# Reshaping a minibinder against a Cupriavidus RNA-binding protein

The target is an RNA-binding protein from Cupriavidus, or possibly one domain of it: MSRLMLTNVDPDATDDDIHAFLRKYGLPDSNILEHLEGDGSRPSVVLTYDDVDAETLHKFAERIHHMFWRGRELVADVMHDRFA

The starting design is a helical minibinder of 93 residues: MRRRLSEEEEERELEEVLDALSDKEFRFLNREINRTFRRLKREGVSASEFERQFSSVVRSLFRYVTRRLGVPEAVVRRYVRDVTEDYLESYKQ

The two are predicted to dock like this:
Amino acid sequence: MSRLMLTNVDPDATDDDIHAFLRKYGLPDSNILEHLEGDGSRPSVVLTYDDVDAETLHKFAERIHHMFWRGRELVADVMHDRFA
Amino acid sequence: MRRRLSEEEEERELEEVLDALSDKEFRFLNREINRTFRRLKREGVSASEFERQFSSVVRSLFRYVTRRLGVPEAVVRRYVRDVTEDYLESYKQ
């Protein structure tokens, strides 16, 4: 299980919009997609992948990191789960 | 005379190409694409001219980073189309 965080996502984008964008660049649909509000200026989503290891997910993140999508420059980072 | 790839074949072959690129190659590719986007935005060219110039640069960059892989033209065109569509939407905002 690995998690990808996308920062600066258009708040009007639906979960389906996000998955369709990612599929264009070869990323599978996540098993879970969670929205994080933050301060509202740079909304984030966390995508949980049950069957993708962190190395492969990092490779996926590099494909889309800094791409402009829906008027915003995306930041893509692989998260580490620190809890046992 | 070349056979056209089906949409599904194009998608699969593009994914294979993307899988073959290194992190360094992607960082270079995305950096240079963004450099072009910012330059054209600064120049204030029309959306039509943006689409033409931007897609040409993306094509050249993608051909360069994939030069050792022998990527079919149809796959190159699909990548260029996908990236150009996403950036054109951002350009118009």
């Amino acid at each position: 299980m690995s998690r990808l965080m996308l920062t600066n996502v258009d708040p009007d984008a639906t979960d389906d919009d996000i998955h369709a964008f990612l599929r264009k660049y070869g990323l599978p649909d996540s098993n879970i997609l969670e929205h994080l509000e933050g301060d509202g200026s740079r909304p984030s989503v966390v995508l949980t992948y049950d069957d993708v290891d962190a190395e492969t997910l990092h490779k996926f993140a590099e494909r889309i990191h800094h791409m402009f999508w829906r008027g915003r420059e995306l930041v893509a980072d692989v998260m580490h789960d620190r809890f046992a | 005379m070349r056979r056209r790839l089906s949409e599904e074949e194009e998608e699969r072959e593009l994914e294979e190409v993307l899988d073959a690129l290194s992190d360094k190659e992607f960082r270079f590719l995305n950096r240079e694409i963004n450099r072009t986007f910012r330059r054209l935005k600064r120049e204030g060219v029309s959306a039509s001219e943006f689409e033409r110039q931007f897609s040409s640069v993306v094509r050249s960059l993608f051909r360069y980073v994939t030069r050792r892989l022998g990527v079919p033209e149809a796959v190159v065109r699909r990548y260029v189309r996908d990236v150009t569509e996403d950036y054109l939407e951002s350009y118009k905002q």

The site joins two stretches of the target. One runs from Phe21 to Gly26 and includes Lys24 and Tyr25. The other begins in a helix bearing Glu62 and Arg63, continues into a strand with Met67, Phe68 and Trp69, and turns at Arg70 and Gly71. The binder's first helix lies near target Tyr25, Gly26 and Arg63, its second reaches from Glu62 to Phe68, and its fourth spans the two stretches.

All structures and binding outcomes here are computed, and none is measured. Each step makes one or two swaps in the template, meaning the best design so far, and only an improvement replaces it.

## The first helix and its neighbours

Step 1. The binder is modified through L18K+F26A, and its predicted affinity falls sharply. In the template, binder Leu18 rests against target Tyr25 and Arg63, while binder Phe26 lies against Glu62 and Arg63. The variant cannot be placed reliably on the target, so it offers no new contacts to read. A lysine would bring positive charge next to Arg63, and an alanine removes a broad ring, but this step cannot say which matters. The starting design remains the template.

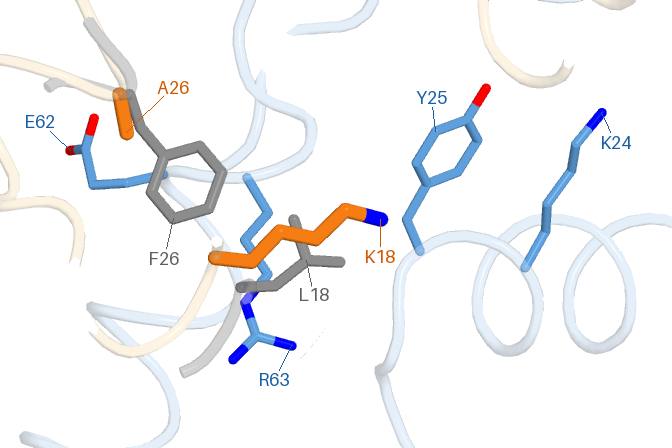
L18K+F26A, with old side chains in gray, new ones in orange, and target Lys24, Tyr25, Glu62 and Arg63 in blue. Each close-up shows one of several predicted models, with close polar atoms joined by dashes; the text follows the consensus of the predictions, so the two can differ.

Step 2. E15K+S56G is likely an improvement in predicted binding. Binder position 15 touches target Gly26 whether it holds glutamate or lysine, and position 56, in the third helix, has no lasting contact with the target either way. The contacts therefore do not explain the gain, and neither swap can take the credit alone. Both enter the template.

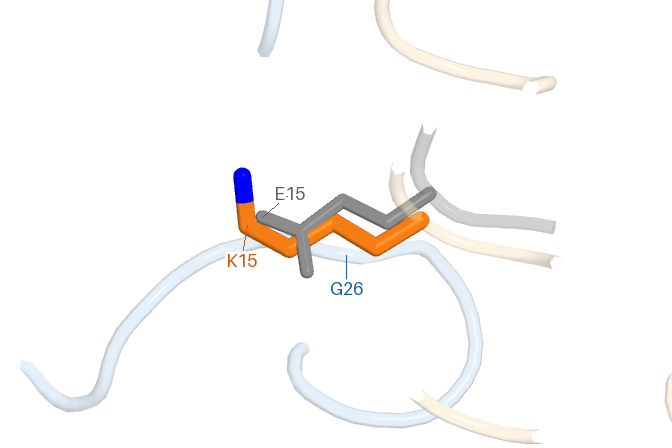
E15K beside target Gly26.

## The fourth helix and the target's aromatic patch

Step 3. Carrying F37E+D86T, the binder forms a modelled interaction that is far weaker than the template's. Binder Phe37 leans on target Phe68, a ring that glutamate only grazes. Binder Asp86 sits against target Phe21 and Trp69, forms a salt bridge with Lys24 and hydrogen-bonds to Tyr25. Threonine keeps Tyr25 and Trp69 but loses Phe21 and the charge pairing.

Binder Glu85 takes up a salt bridge to Lys24, and binder Ser90 gains a hydrogen bond to the backbone of target Arg70, evidently without making up the difference. Either swap could be responsible, and both are dropped.

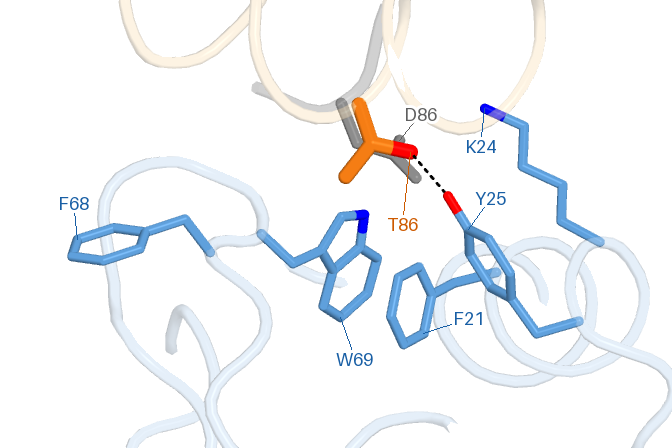
D86T among target Phe21, Lys24, Tyr25, Phe68 and Trp69.

Step 4. What D86Y does, basically, is reduce predicted binding severely. No dependable bound arrangement emerges for this variant. Because the swap comes alone, it shows that binder position 86 is sensitive in its own right. Aspartate is short and negatively charged, able to serve target Lys24 and Tyr25 together. Tyrosine, like threonine, lacks the charge, and it may also be too large for the space by Phe21 and Trp69. Asp86 stays.

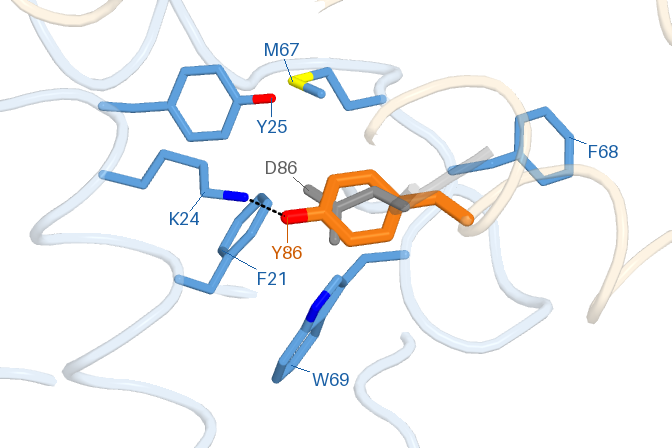
D86Y with target Phe21, Lys24, Tyr25, Met67, Phe68 and Trp69.

Step 5. The computed effect of E89D on binding is about neutral. Binder Glu89 lies along target Arg70, and the shorter aspartate hardly reaches it, while binder Ser90 picks up a hydrogen bond to the Arg70 backbone. Close contact from position 89 seems dispensable, at least while its negative charge is kept. With no clear gain, the template retains Glu89.

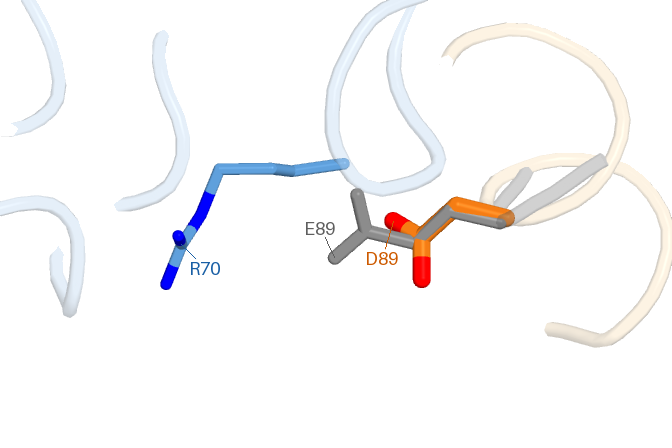
E89D next to target Arg70.

## The second helix at target Glu62

Step 6. The binder is altered through R27L, and its predicted affinity drops steeply. Binder Arg27 both lies against target Glu62 and forms a salt bridge with it, whereas leucine makes no persistent contact with the target. The likely lesson is that an acidic partner calls for reach and positive charge, which a shorter, nonpolar side chain cannot supply. The swap is discarded.

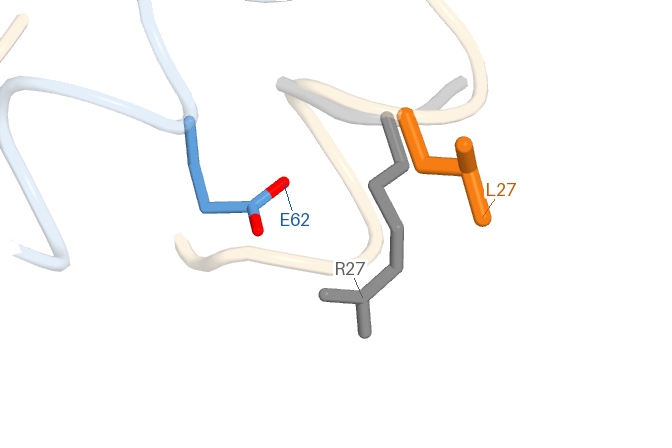
R27L opposite target Glu62.

Step 7. D23F is likely a setback for modelled binding. Binder Asp23 sits against target Glu62, an unpromising meeting of like charges. Phenylalanine removes that pairing, yet it only brushes target His58 and Glu62. The ring apparently finds nowhere to settle and may leave nonpolar surface exposed. The template is unchanged.

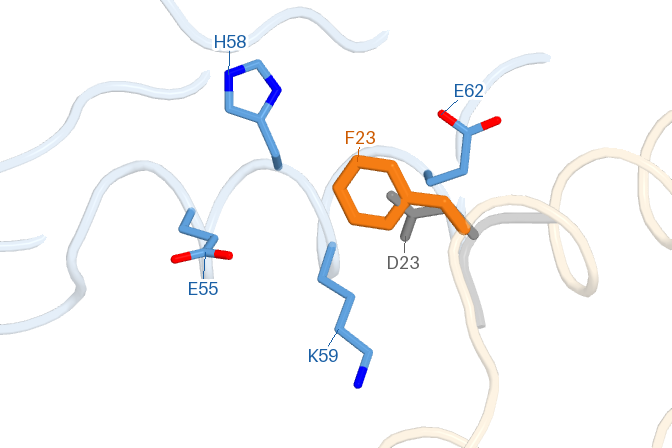
D23F near target Glu55, His58, Lys59 and Glu62.

## The target's loops at Gly26 and Gly71

Step 8. Carrying K15Q+S90V, the binder is expected to hold the target far more weakly than the template does. Binder Lys15 touches target Gly26, while glutamine merely skims Arg23. Binder Ser90 hydrogen-bonds to the backbone of target Gly71. Valine has no hydroxyl, and simply presses against Gly71 and Phe68.

Other contacts suffer too: binder Leu18 leaves target Tyr25, and target Glu62 loses its packing with binder Arg27 and its backbone hydrogen bond with binder Asn30. This suggests that the binder shifts as a whole, though the cause cannot be assigned to one swap. Neither is kept.

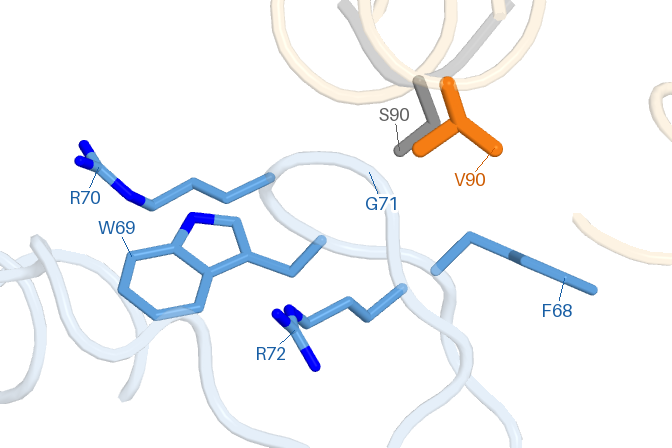
S90V beside target Phe68, Trp69, Arg70, Gly71 and Arg72.

Step 9. What K15L+Q93D does is lower predicted binding. Leucine at binder position 15 still meets target Gly26. At the binder's C-terminus, Gln93 rests on target Gly71, whereas aspartate makes only glancing contact with Arg70 and Gly71. Binder Arg38 newly engages target Phe68 and Glu73, and binder Ser90 bonds to the Arg70 backbone, so added contacts do not guarantee a better design. Both swaps make the binder more negative, which might contribute, but their effects cannot be separated. The template stands.

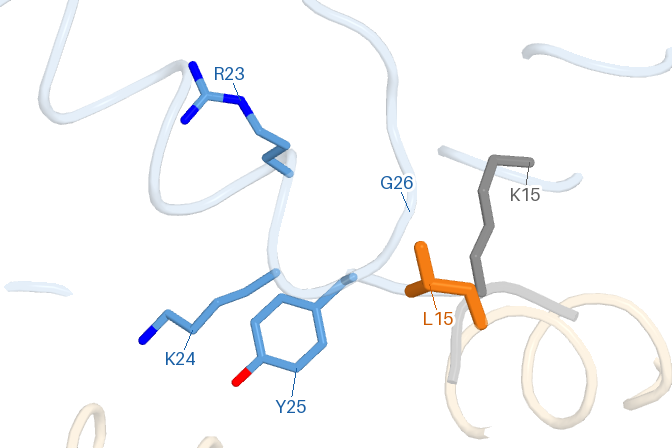
K15L with target Arg23, Lys24, Tyr25 and Gly26.

## Binder Phe26 and the target's helix

Step 10. The modelled effect of K15E+F26L on binding is strongly detrimental. The contacts give little reason why. Binder Glu15 still touches target Gly26, and Leu26 meets target Glu62 and Arg63 as phenylalanine does. Binder Arg38 even gains a salt bridge to target Glu73, and Ser90 a hydrogen bond to the backbone of target Arg70. K15E undoes part of step 2, which fits a preference for lysine, but the branched leucine could also be at fault. Both swaps are set aside.

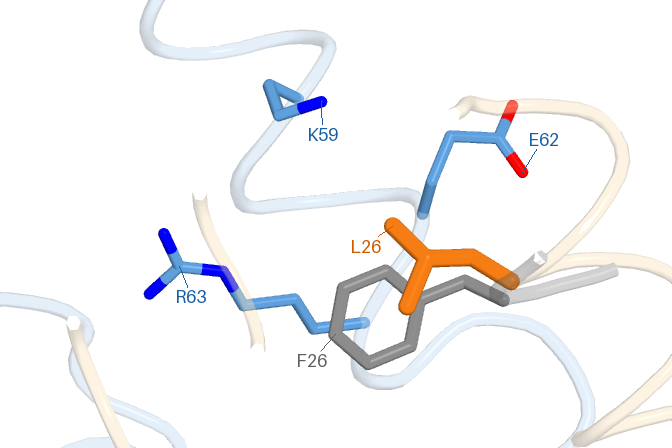
F26L against target Lys59, Glu62 and Arg63.

Step 11. The binder is modified through F26A alone, and its predicted affinity holds roughly steady. Alanine keeps the contact with target Glu62 and gives up Arg63, while binder Arg38 forms a salt bridge with target Glu73. The template keeps Phe26, but the ring appears dispensable. This points to L18K as the probable cause of the loss in step 1, with the caution that the template has changed since then.

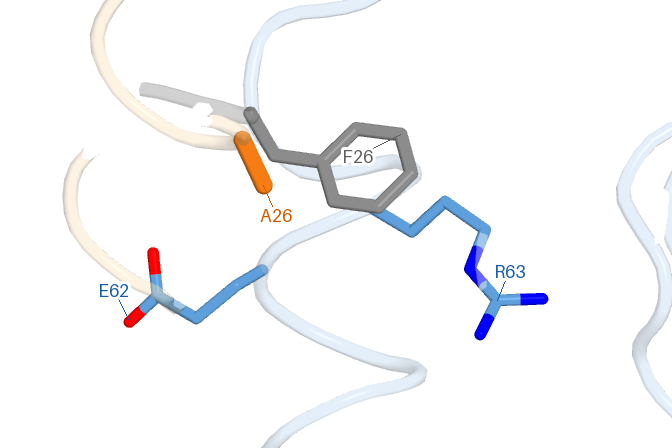
F26A with target Glu62 and Arg63.

## Binder Tyr87 and the target's strand

Step 12. D86S+Y87Q is likely a major setback for predicted binding. Serine at binder position 86 preserves the hydrogen bond to target Tyr25 but loses Lys24, Phe21 and Trp69. Binder Tyr87 lies over target Met67 and Phe68 and hydrogen-bonds to the Phe68 backbone. Glutamine retains the Phe68 interactions and adds a hydrogen bond to Tyr25, but lets go of Met67.

The surroundings rearrange as well. Binder Asn30 and Ile33 now touch Met67, binder Asn34 moves its packing from Phe68 to target His66, and binder Asp82 loses its backbone hydrogen bond to Tyr25. Keeping hydrogen bonds at the swapped positions seems insufficient when charge and aromatic surface disappear together. Neither swap is adopted.

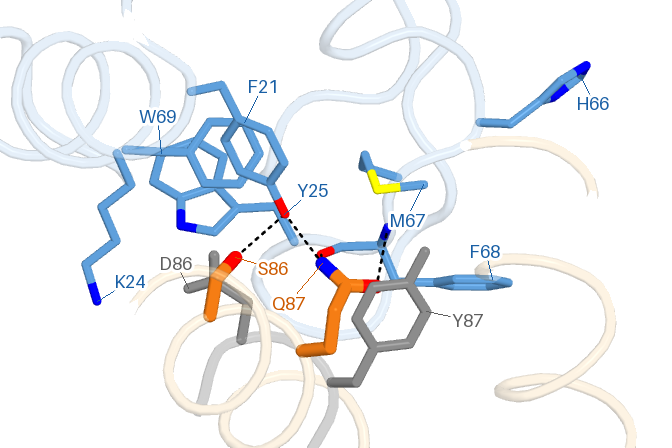
D86S+Y87Q amid target Phe21, Lys24, Tyr25, His66, Met67, Phe68 and Trp69.

Step 13. Carrying R27W+Y87T, the binder forms a computed interaction much weaker than the template's. Tryptophan at binder position 27 forfeits the salt bridge and scarcely meets target Glu62. Threonine at 87 still touches target Phe68, but reaches neither its backbone nor Met67. New contacts from binder Asp23 to target Lys59 and from binder Ser90 to target Gly71 do not rescue it. Given step 6, losing Arg27 could be enough to explain the result, so the cost of Y87T remains uncertain. The pair is dropped.

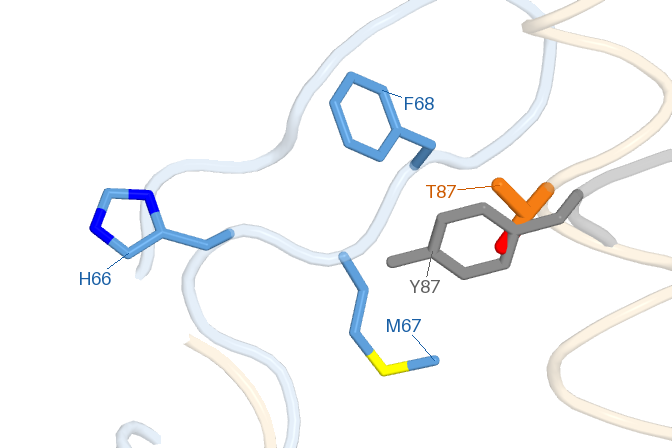
Y87T over target His66, Met67 and Phe68.

## Along the target's helix, from Lys59 to Arg63

Step 14. What F26Y+F37Y does, in short, is greatly reduce expected binding. Each swap adds only a hydroxyl. Binder Tyr26 stays against target Arg63 and hydrogen-bonds to it but leaves Glu62, while binder Tyr37 keeps the contact with target Phe68. Binder Arg38 gains Phe68 and target Glu73, and binder Ser90 gains the backbone of target Arg70. These contacts do not account for so large a loss. One possibility is that a partly buried hydroxyl costs more in lost hydration than it returns. Both phenylalanines stay.

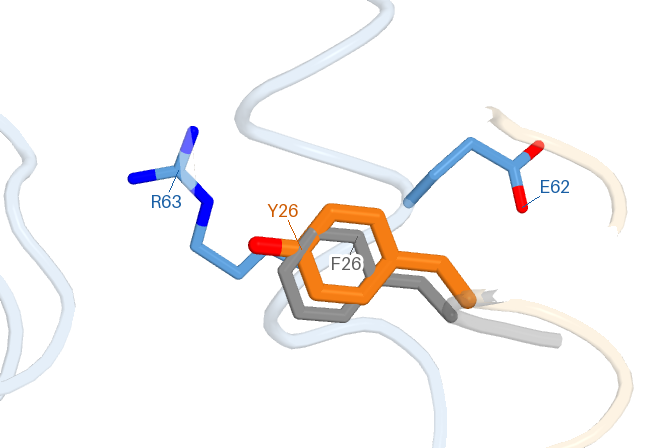
F26Y beside target Glu62 and Arg63.

Step 15. The predicted effect of D19N+R38I on binding is detrimental. Binder Asp19 forms a salt bridge with target Arg63, which asparagine reduces to a hydrogen bond. Binder position 38 has no stable target contact before or after, and binder Ser90 again bonds to the backbone of target Arg70. The lost charge pair is the simplest explanation, although Arg38 reaches target Glu73 in several other variants, so its removal may matter too. The template is retained.

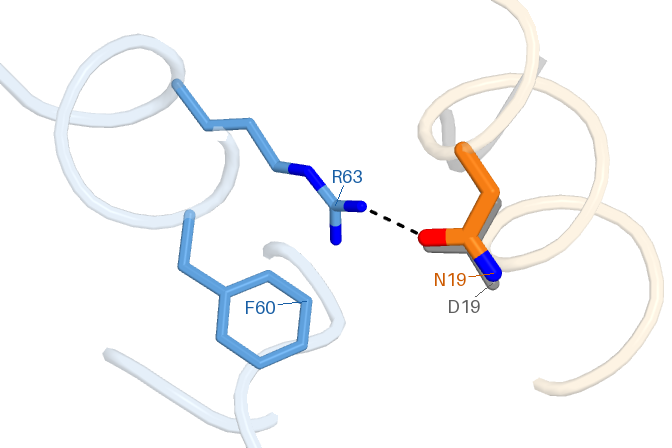
D19N near target Phe60 and Arg63.

Step 16. It is through D23G that the binder is modified, and its predicted affinity rises. Binder Asp23 presses against target Glu62, whereas glycine is barely in contact. Removing a negative charge next to another plausibly relieves repulsion. Phenylalanine removes the same charge in step 7 and fares worse, so the benefit seems to depend on adding no bulk as well. D23G joins the template.

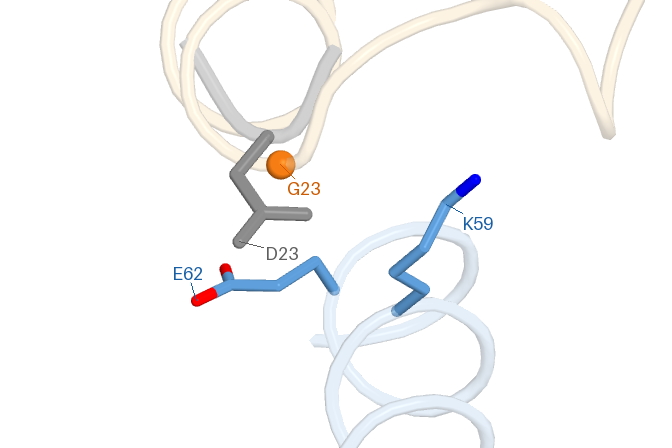
D23G with target Lys59 and Glu62.

## The whole interface

The best design carries E15K+S56G+D23G and is predicted to bind far better than the start, with a confidently modelled interface. Compared with the start, binder Asp19 adds a backbone hydrogen bond with target Lys59, Arg38 pairs with target Glu73, Tyr79 meets target Tyr25, and Ser90 touches target Phe68.

Its sequence is: MRRRLSEEEEERELKEVLDALSGKEFRFLNREINRTFRRLKREGVSASEFERQFSGVVRSLFRYVTRRLGVPEAVVRRYVRDVTEDYLESYKQ

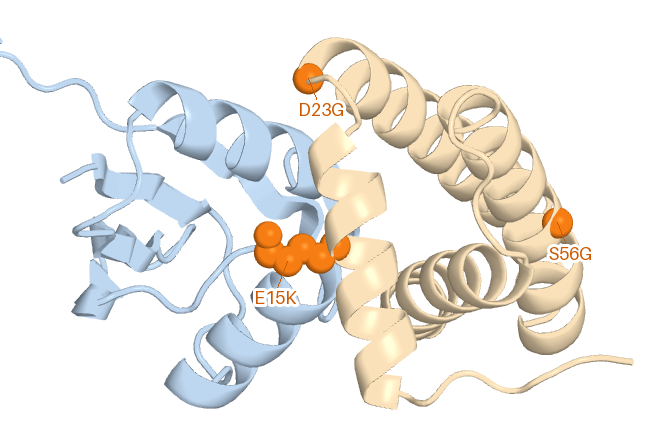
The final complex, with the target in pale blue, the binder in pale orange and the side chains that differ from the start as orange spheres.

The predictions favor a binder that answers the target's charges. The clearest cases are a short acid at binder position 86, facing target Lys24 and Tyr25, and arginine at 27, facing target Glu62. Next to that same glutamate, position 23 does best with glycine among the residues tried.

Paired swaps give softer support for aspartate at 19 opposite target Arg63, nonpolar leucine at 18, and lysine at 15. They likewise favor keeping binder Phe37 and Tyr87 around target Phe68, and the small hydroxyl of Ser90 at the backbone of target Gly71. Binder Asn30 and Asn34 also bond to the target's backbone, but are never varied.

Binder position 89 tolerates aspartate and 26 tolerates alanine, although pairs containing leucine or tyrosine at 26 fare poorly. The predictions argue against bulky rings at 23 or 86, against uncharged replacements for the salt-bridging residues at 27 and 86, and probably against losing the negative charge at 19 or adding a positive one at 18.